# Side-chain substitutions in a minibinder against a TipAS domain

A proline in a loop of the target offered its ring as a resting place for several binder side chains. That target was a bacterial TipAS antibiotic-recognition domain-containing protein, and its partner was a helical minibinder of 90 residues. Nothing here was measured; every structure and outcome was computed.

Target sequence: MNEEILNKGYSASLEFGENFHKPIIDIVAELYPYIPDDEKNSIADYIGQTRDAIENFFYDKYDYKNEKANKELQHQGKQWIEKKYCWMNSENINRAAVQGMYYAWHS

Starting binder sequence: QSRKEKAQRRTVRQGVQRLRRAFEKAAGRVMQLPGGKREKLEQLLAAREEAEKKLAEKASKASEDEDELDAIEDEAVEELEEKLDEIVNQ

Co-folded model of the target and the binder:
């Protein structure tokens, strides 16, 4: 899969901002209308899986009772994301970790 | 937070993720249709929102019994998948 498409689609798919509630496939189709439909579906599915996996990483490791561990969790999460999603640029890694911490805290 | 509240919240978050995946799958099918996309996407979203509300409500009234919570989550996903399929095939 094209890394530019993945990074732009992932960035746009984060639920804060103008793309809130939009299906990821709608976002991908707006950004890249001319790629094949099967490719659009594959990209949207992978982005959704990536978003879910990252949310679960932070949710599973966040501990209300251990503020020191939580302070380090964001850094550890960035490292984990970078290793697992080698296509992800640094801006998206930072957003993913910040958002992951936010959802884990508010859940 | 009590163990009951934590179990209920986990079920809701896991269920919401499964509902989002079902919604996205149906949206992908709608995007391949010749017409009526915007109206169908709106109907899919409304169905997803209703399913999330029902999931949260049922989970909040459930015991901390994992079998009960698992059944609530599974039923929510199955019901939404059926509704989404109906919308896509209209």

The binder's first helix supplied most of the starting interface. Its Phe23, Glu24 and Ala27 gathered around that proline, target Pro23, while its Gln17, Arg20 and Arg21 faced an acidic patch around target Asp52 and Glu55. The second helix touched target His21.

## Round 1: A27I

Relative to the starting design, A27I gave a poorer predicted binder. Binder Ala27, in the first helix, had rested against target Pro23, and with isoleucine there the complex could not be modelled reliably. Alanine's methyl group lets a helix approach a surface closely, so the larger, branched side chain probably lacked room.

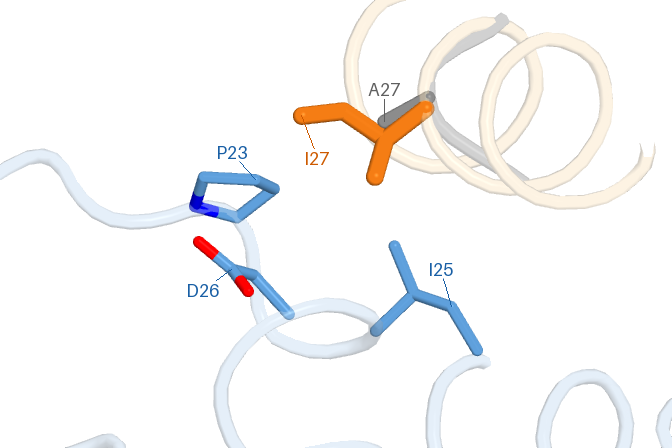
A27I, laid onto the earlier design's pose, with the old side chain gray, the new one orange, and target Pro23, Ile25 and Asp26 blue. Only one of the repeated predictions is pictured each time, with dashes for its possible hydrogen bonds; a bond that most other predictions lack is treated as absent in the text.

## Round 2: E24D

The predicted binding outlook for E24D was negative. Binder Glu24, also in the first helix, had lain against target Pro23 and Ile24 and hydrogen-bonded to the Ile24 backbone. The variant had no dependable placement. Aspartate keeps the charge but is one methylene shorter, which suggested that reach mattered here.

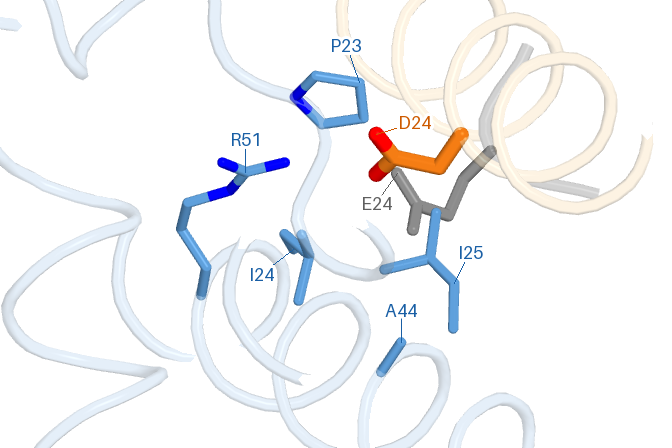
E24D beside target Pro23, Ile24, Ile25, Ala44 and Arg51.

## Round 3: E24R

For E24R, the call was that predicted binding went down. Glutamate can accept a hydrogen bond from a backbone NH, whereas arginine is a bulkier donor of opposite charge. It may have been unable to replace the bond to target Ile24, although its position was too uncertain to confirm this.

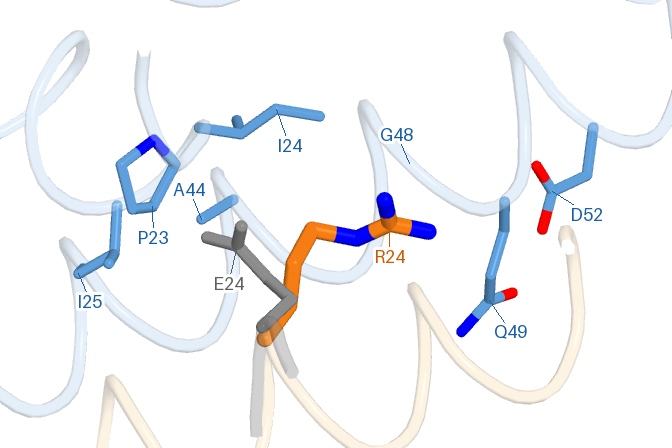
E24R with target Pro23, Ile24, Ile25, Ala44, Gly48, Gln49 and Asp52.

## Round 4: R10P

Modelled engagement of the target waned with R10P. Binder Arg10 had only grazed target Tyr59 and Asp60, yet the variant found no convincing binding position. Proline lacks the backbone NH that a helix uses for its internal hydrogen bonds, so distortion of the first helix was a likelier cause than the loss of those faint contacts.

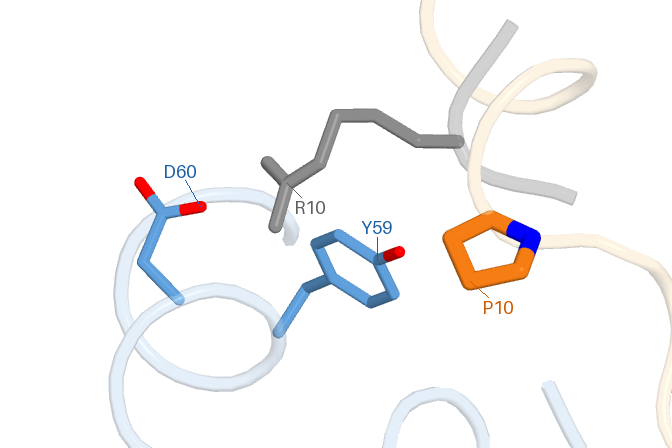
R10P, laid onto the earlier design's pose, near target Tyr59 and Asp60.

## Round 5: R20M

Carrying R20M, the binder was predicted to bind much like the starting design. Binder Arg20 had formed salt bridges with target Glu15, Asp52 and Glu55, while lying near the positive target Arg51. Methionine made no lasting contact. Elsewhere, binder Arg21 gained packing against target Gly48, and binder Leu45 lost touch with target His21.

Exposed salt bridges can be worth little, because charges give up water to form them, and relief from Arg51 may have offset the loss. The substitution was not kept.

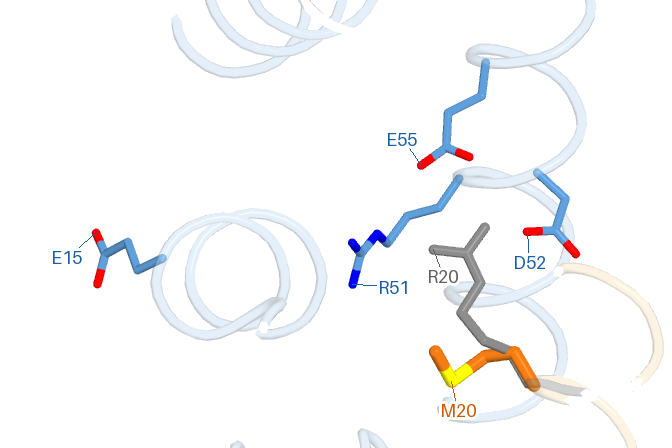
R20M among target Glu15, Arg51, Asp52 and Glu55.

## Round 6: R20H

Compared with the starting design, R20H made a poorer predicted binder, with no trustworthy arrangement on the target. Histidine is short and mostly uncharged, an unlikely replacement in arginine's salt bridges. Methionine had given those up without penalty, however, so the rigid, polar ring may itself have fitted badly.

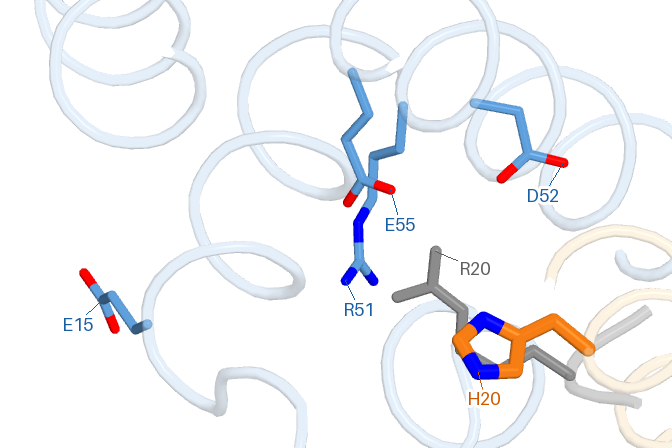
R20H facing target Glu15, Arg51, Asp52 and Glu55.

## Round 7: R13F

The computed binding outlook for R13F was strongly positive. In the first helix, binder Arg13 had leaned on target Tyr59 alone, whereas phenylalanine fitted against target Glu55, Tyr59 and Ser107. Binder Arg9 also gained packing against Ser107 and a hydrogen bond to its backbone, and binder Gln17 bonded to the backbone of target Asp52.

A flat, nonpolar ring can bury surface while giving up less flexibility than arginine, and it plausibly seated this whole stretch of helix better. This variant became the best design so far.

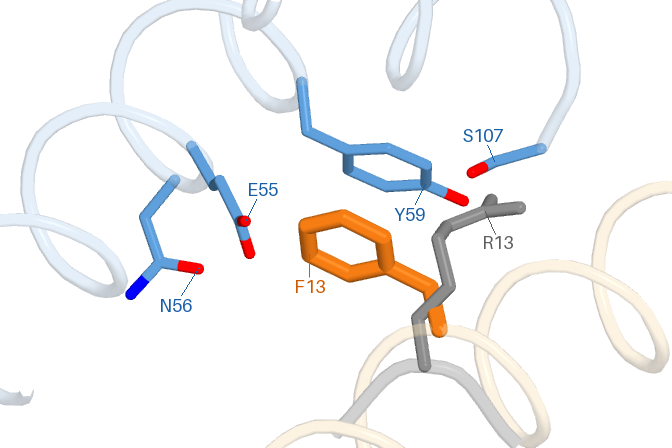
R13F with target Glu55, Asn56, Tyr59 and Ser107.

## Round 8: R10F

The call for R10F was a fall in predicted binding from the best design so far. Binder Arg10 by now rested against target Tyr59, and phenylalanine did the same without adding a partner. The contacts did not explain the decline, though arginine's greater helix propensity and comfort in water may have contributed.

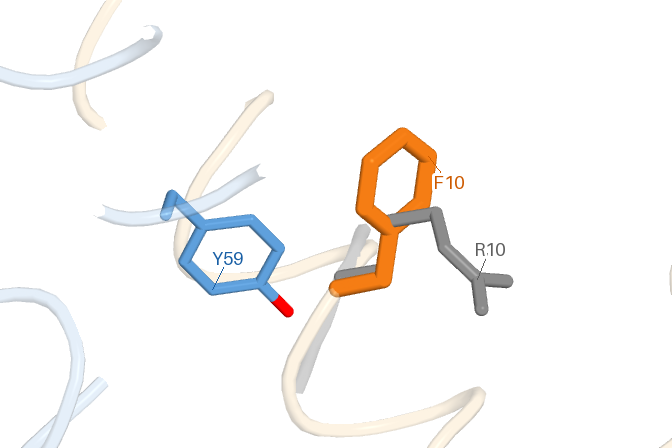
R10F next to target Tyr59.

## Round 9: E24V

Predicted engagement waned sharply with E24V. Binder Glu24 had combined packing on target Pro23 and Ile24 with a hydrogen bond to the latter's backbone, while the valine variant could not be placed with confidence. Valine's side chain cannot hydrogen-bond, and its branching suits helices poorly; either could have hurt.

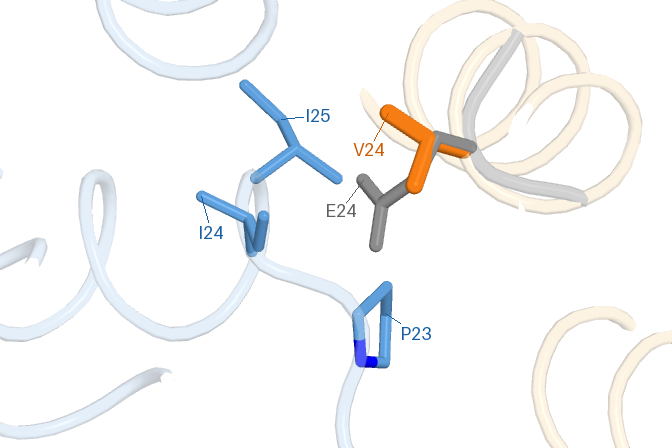
E24V, laid onto the earlier design's pose, by target Pro23, Ile24 and Ile25.

## Round 10: L45A

Relative to the best design so far, L45A made a better predicted binder. Binder Leu45, in the second helix, had pressed against target His21, which alanine scarcely reached. In exchange, binder Glu49 settled against His21, and salt bridges appeared from binder Arg48 to target Glu15 and from binder Glu24 to target Arg51.

Leucine may have acted as a spacer that held its neighbours away from their partners. L45A was carried forward with R13F.

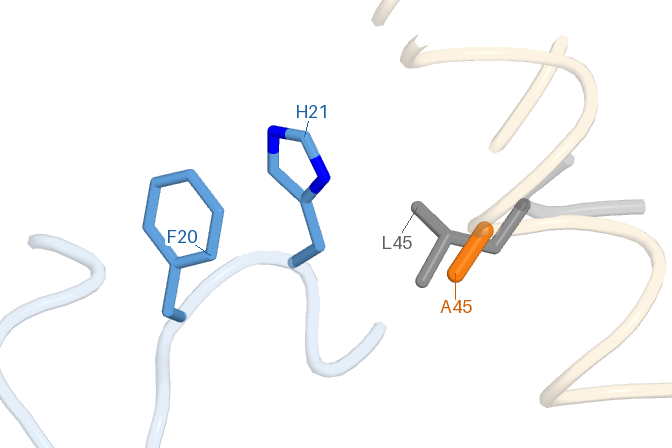
L45A near target Phe20 and His21.

## Round 11: E24L

For E24L, the predicted binding outlook was strongly negative. Binder Glu24 now had a salt bridge to target Arg51 as well as its contacts with Pro23 and Ile24, and leucine left the model without a reliable complex. Leucine is roughly glutamate's size and favors helices, so the missing carboxylate was the most plausible cause.

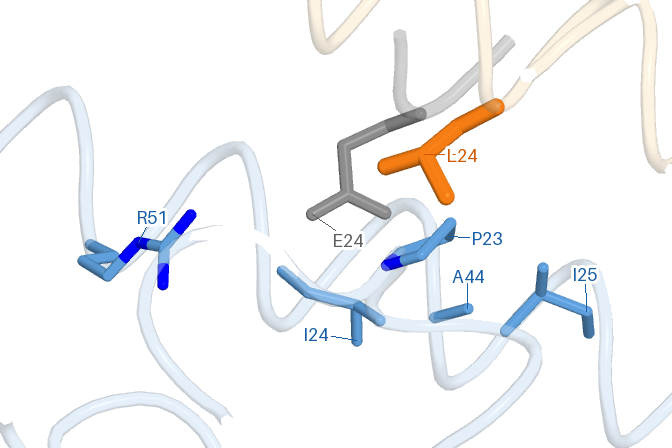
E24L alongside target Pro23, Ile24, Ile25, Ala44 and Arg51.

## Round 12: R10W

Carrying R10W, the binder was expected to bind worse than the best design so far. Tryptophan lay against target Tyr59, as arginine had, and its backbone added a hydrogen bond to that residue. These contacts did not account for the loss. As with phenylalanine, an aromatic ring at position 10 brought no benefit despite the nearby tyrosine.

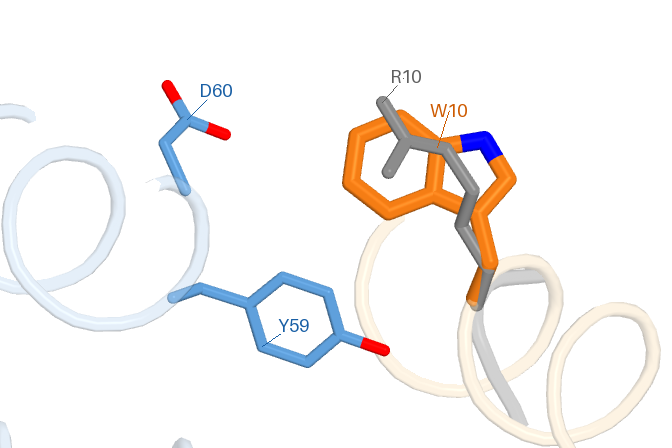
R10W beside target Tyr59 and Asp60.

## Round 13: Q1M

The call for Q1M was that predicted binding stayed flat. Binder Gln1, in the loop at the start of the chain, had only brushed target Tyr64. Methionine lay against it and hydrogen-bonded to it through the binder backbone, while the backbone of binder Arg10 bonded to target Tyr59. Chain ends are often mobile, so contacts there may have been worth little. Gln1 was retained.

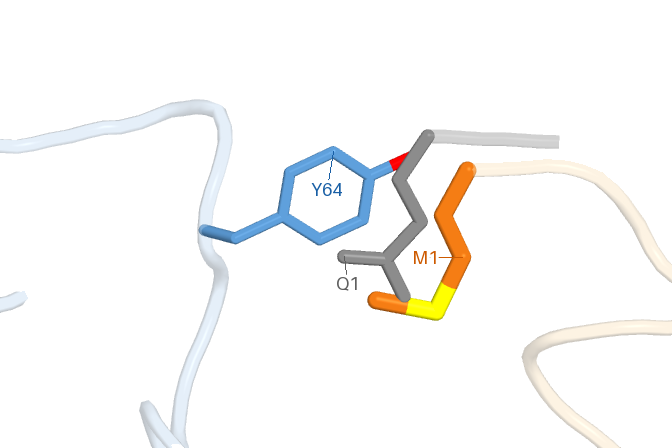
Q1M next to target Tyr64.

## Round 14: R20E

Computed engagement of the target dropped steeply with R20E. Binder Arg20 had lain along target Arg51 and formed salt bridges with Asp52 and Glu55; glutamate instead put a negative charge near Asp52. The salt bridges of binder Glu24 and Arg48 also disappeared, as did the packing of binder Glu49 on target His21.

Since neutral methionine had been tolerated, albeit in an earlier design, repulsion from the acidic patch seemed a better explanation than the mere absence of arginine.

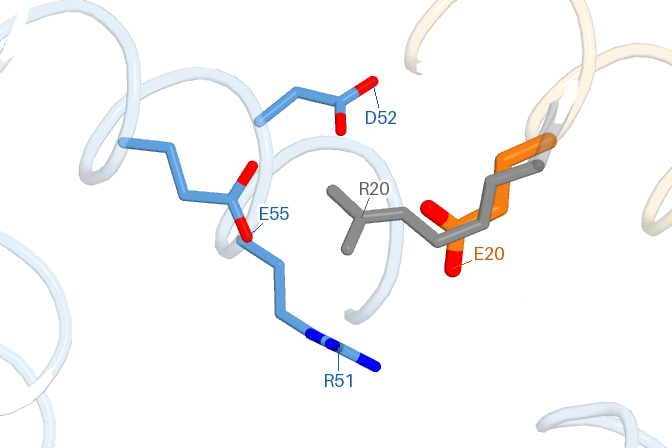
R20E facing target Arg51, Asp52 and Glu55.

## Round 15: E52K

Against the best design so far, E52K made a far poorer predicted binder. Binder Glu52, in the second helix, had made only glancing contact with target His21, and lysine found no consistent partner. So small a change in contacts did not explain so large an effect. Reversing the charge might have disturbed the binder's own electrostatics, perhaps around Arg48 one turn away.

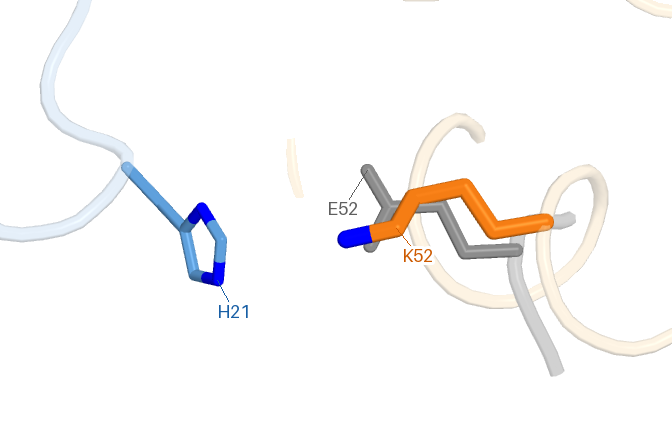
E52K near target His21.

## Round 16: E24D

Tried again, now alongside R13F and L45A, E24D had a negative predicted binding outlook. This time the contacts could be compared. Aspartate kept the packing on target Ile24, the hydrogen bond to its backbone and the salt bridge to target Arg51, and it no longer sat near the like-charged target Glu15. However, it lost contact with target Pro23, suggesting that glutamate's extra methylene supplied useful packing.

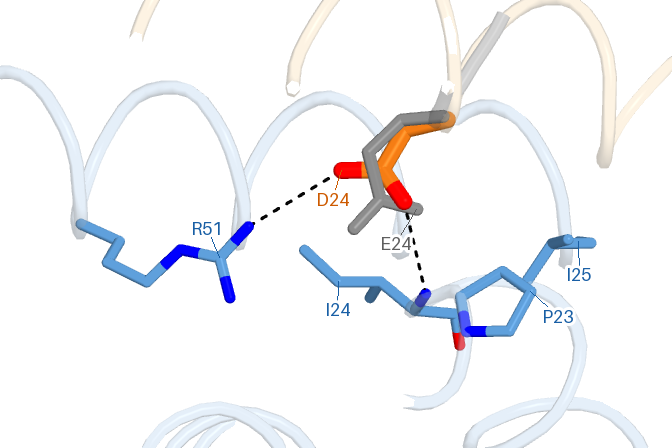
E24D with target Pro23, Ile24, Ile25 and Arg51.

## Round 17: G28R

Carrying G28R, the binder was predicted to bind better than the best design so far. Binder Gly28, in the first helix, had hardly reached target Ile25. Arginine extended across target Ile25 and Asn41 and formed a salt bridge with target Asp45, while the backbone of binder Arg10 gained a hydrogen bond to target Tyr59.

Arginine's hydrocarbon stem and charged tip appeared to suit a nonpolar surface bordered by an acid, and replacing glycine may also have steadied the helix. The substitution was kept.

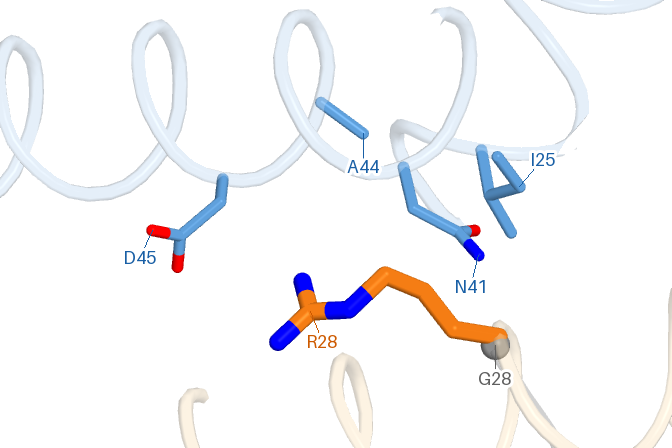
G28R among target Ile25, Asn41, Ala44 and Asp45.

## The final design

The best design overall combined R13F, L45A and G28R. It ranked far above the start in predicted binding, and its interface was modelled with confidence.

Final binder sequence: QSRKEKAQRRTVFQGVQRLRRAFEKAARRVMQLPGGKREKLEQLAAAREEAEKKLAEKASKASEDEDELDAIEDEAVEELEEKLDEIVNQ

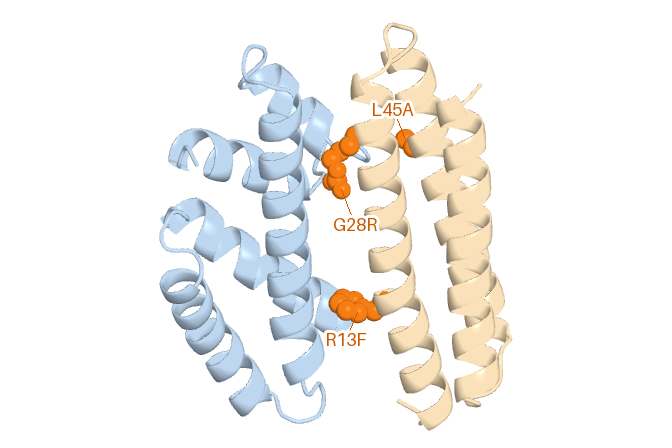
The whole final complex, with the target pale blue, the binder pale orange, and the side chains that differ from the start as orange spheres.

## What this target wants from a binder

The predictions favored an interface carried mainly by the first helix. At binder position 13 they preferred phenylalanine, against target Glu55, Tyr59 and Ser107, and at position 28 a long, positive side chain spanning target Ile25 and Asp45. Position 24 called for glutamate, whose length and carboxylate together appeared to serve target Pro23, the Ile24 backbone and Arg51. Aspartate, arginine, valine and leucine all fared worse there. Binder Gln17 and Arg21 supplied polar contacts around target Asp52 but were never varied.

Small side chains were favored at binder positions 27 and 45, where alanine outranked a larger hydrophobic residue facing target Pro23 and His21, respectively. Position 20 accepted arginine or methionine. The predictions argued against histidine and especially glutamate at that position, against proline, phenylalanine or tryptophan in place of binder Arg10, and against lysine in place of binder Glu52, even though that residue scarcely met the target.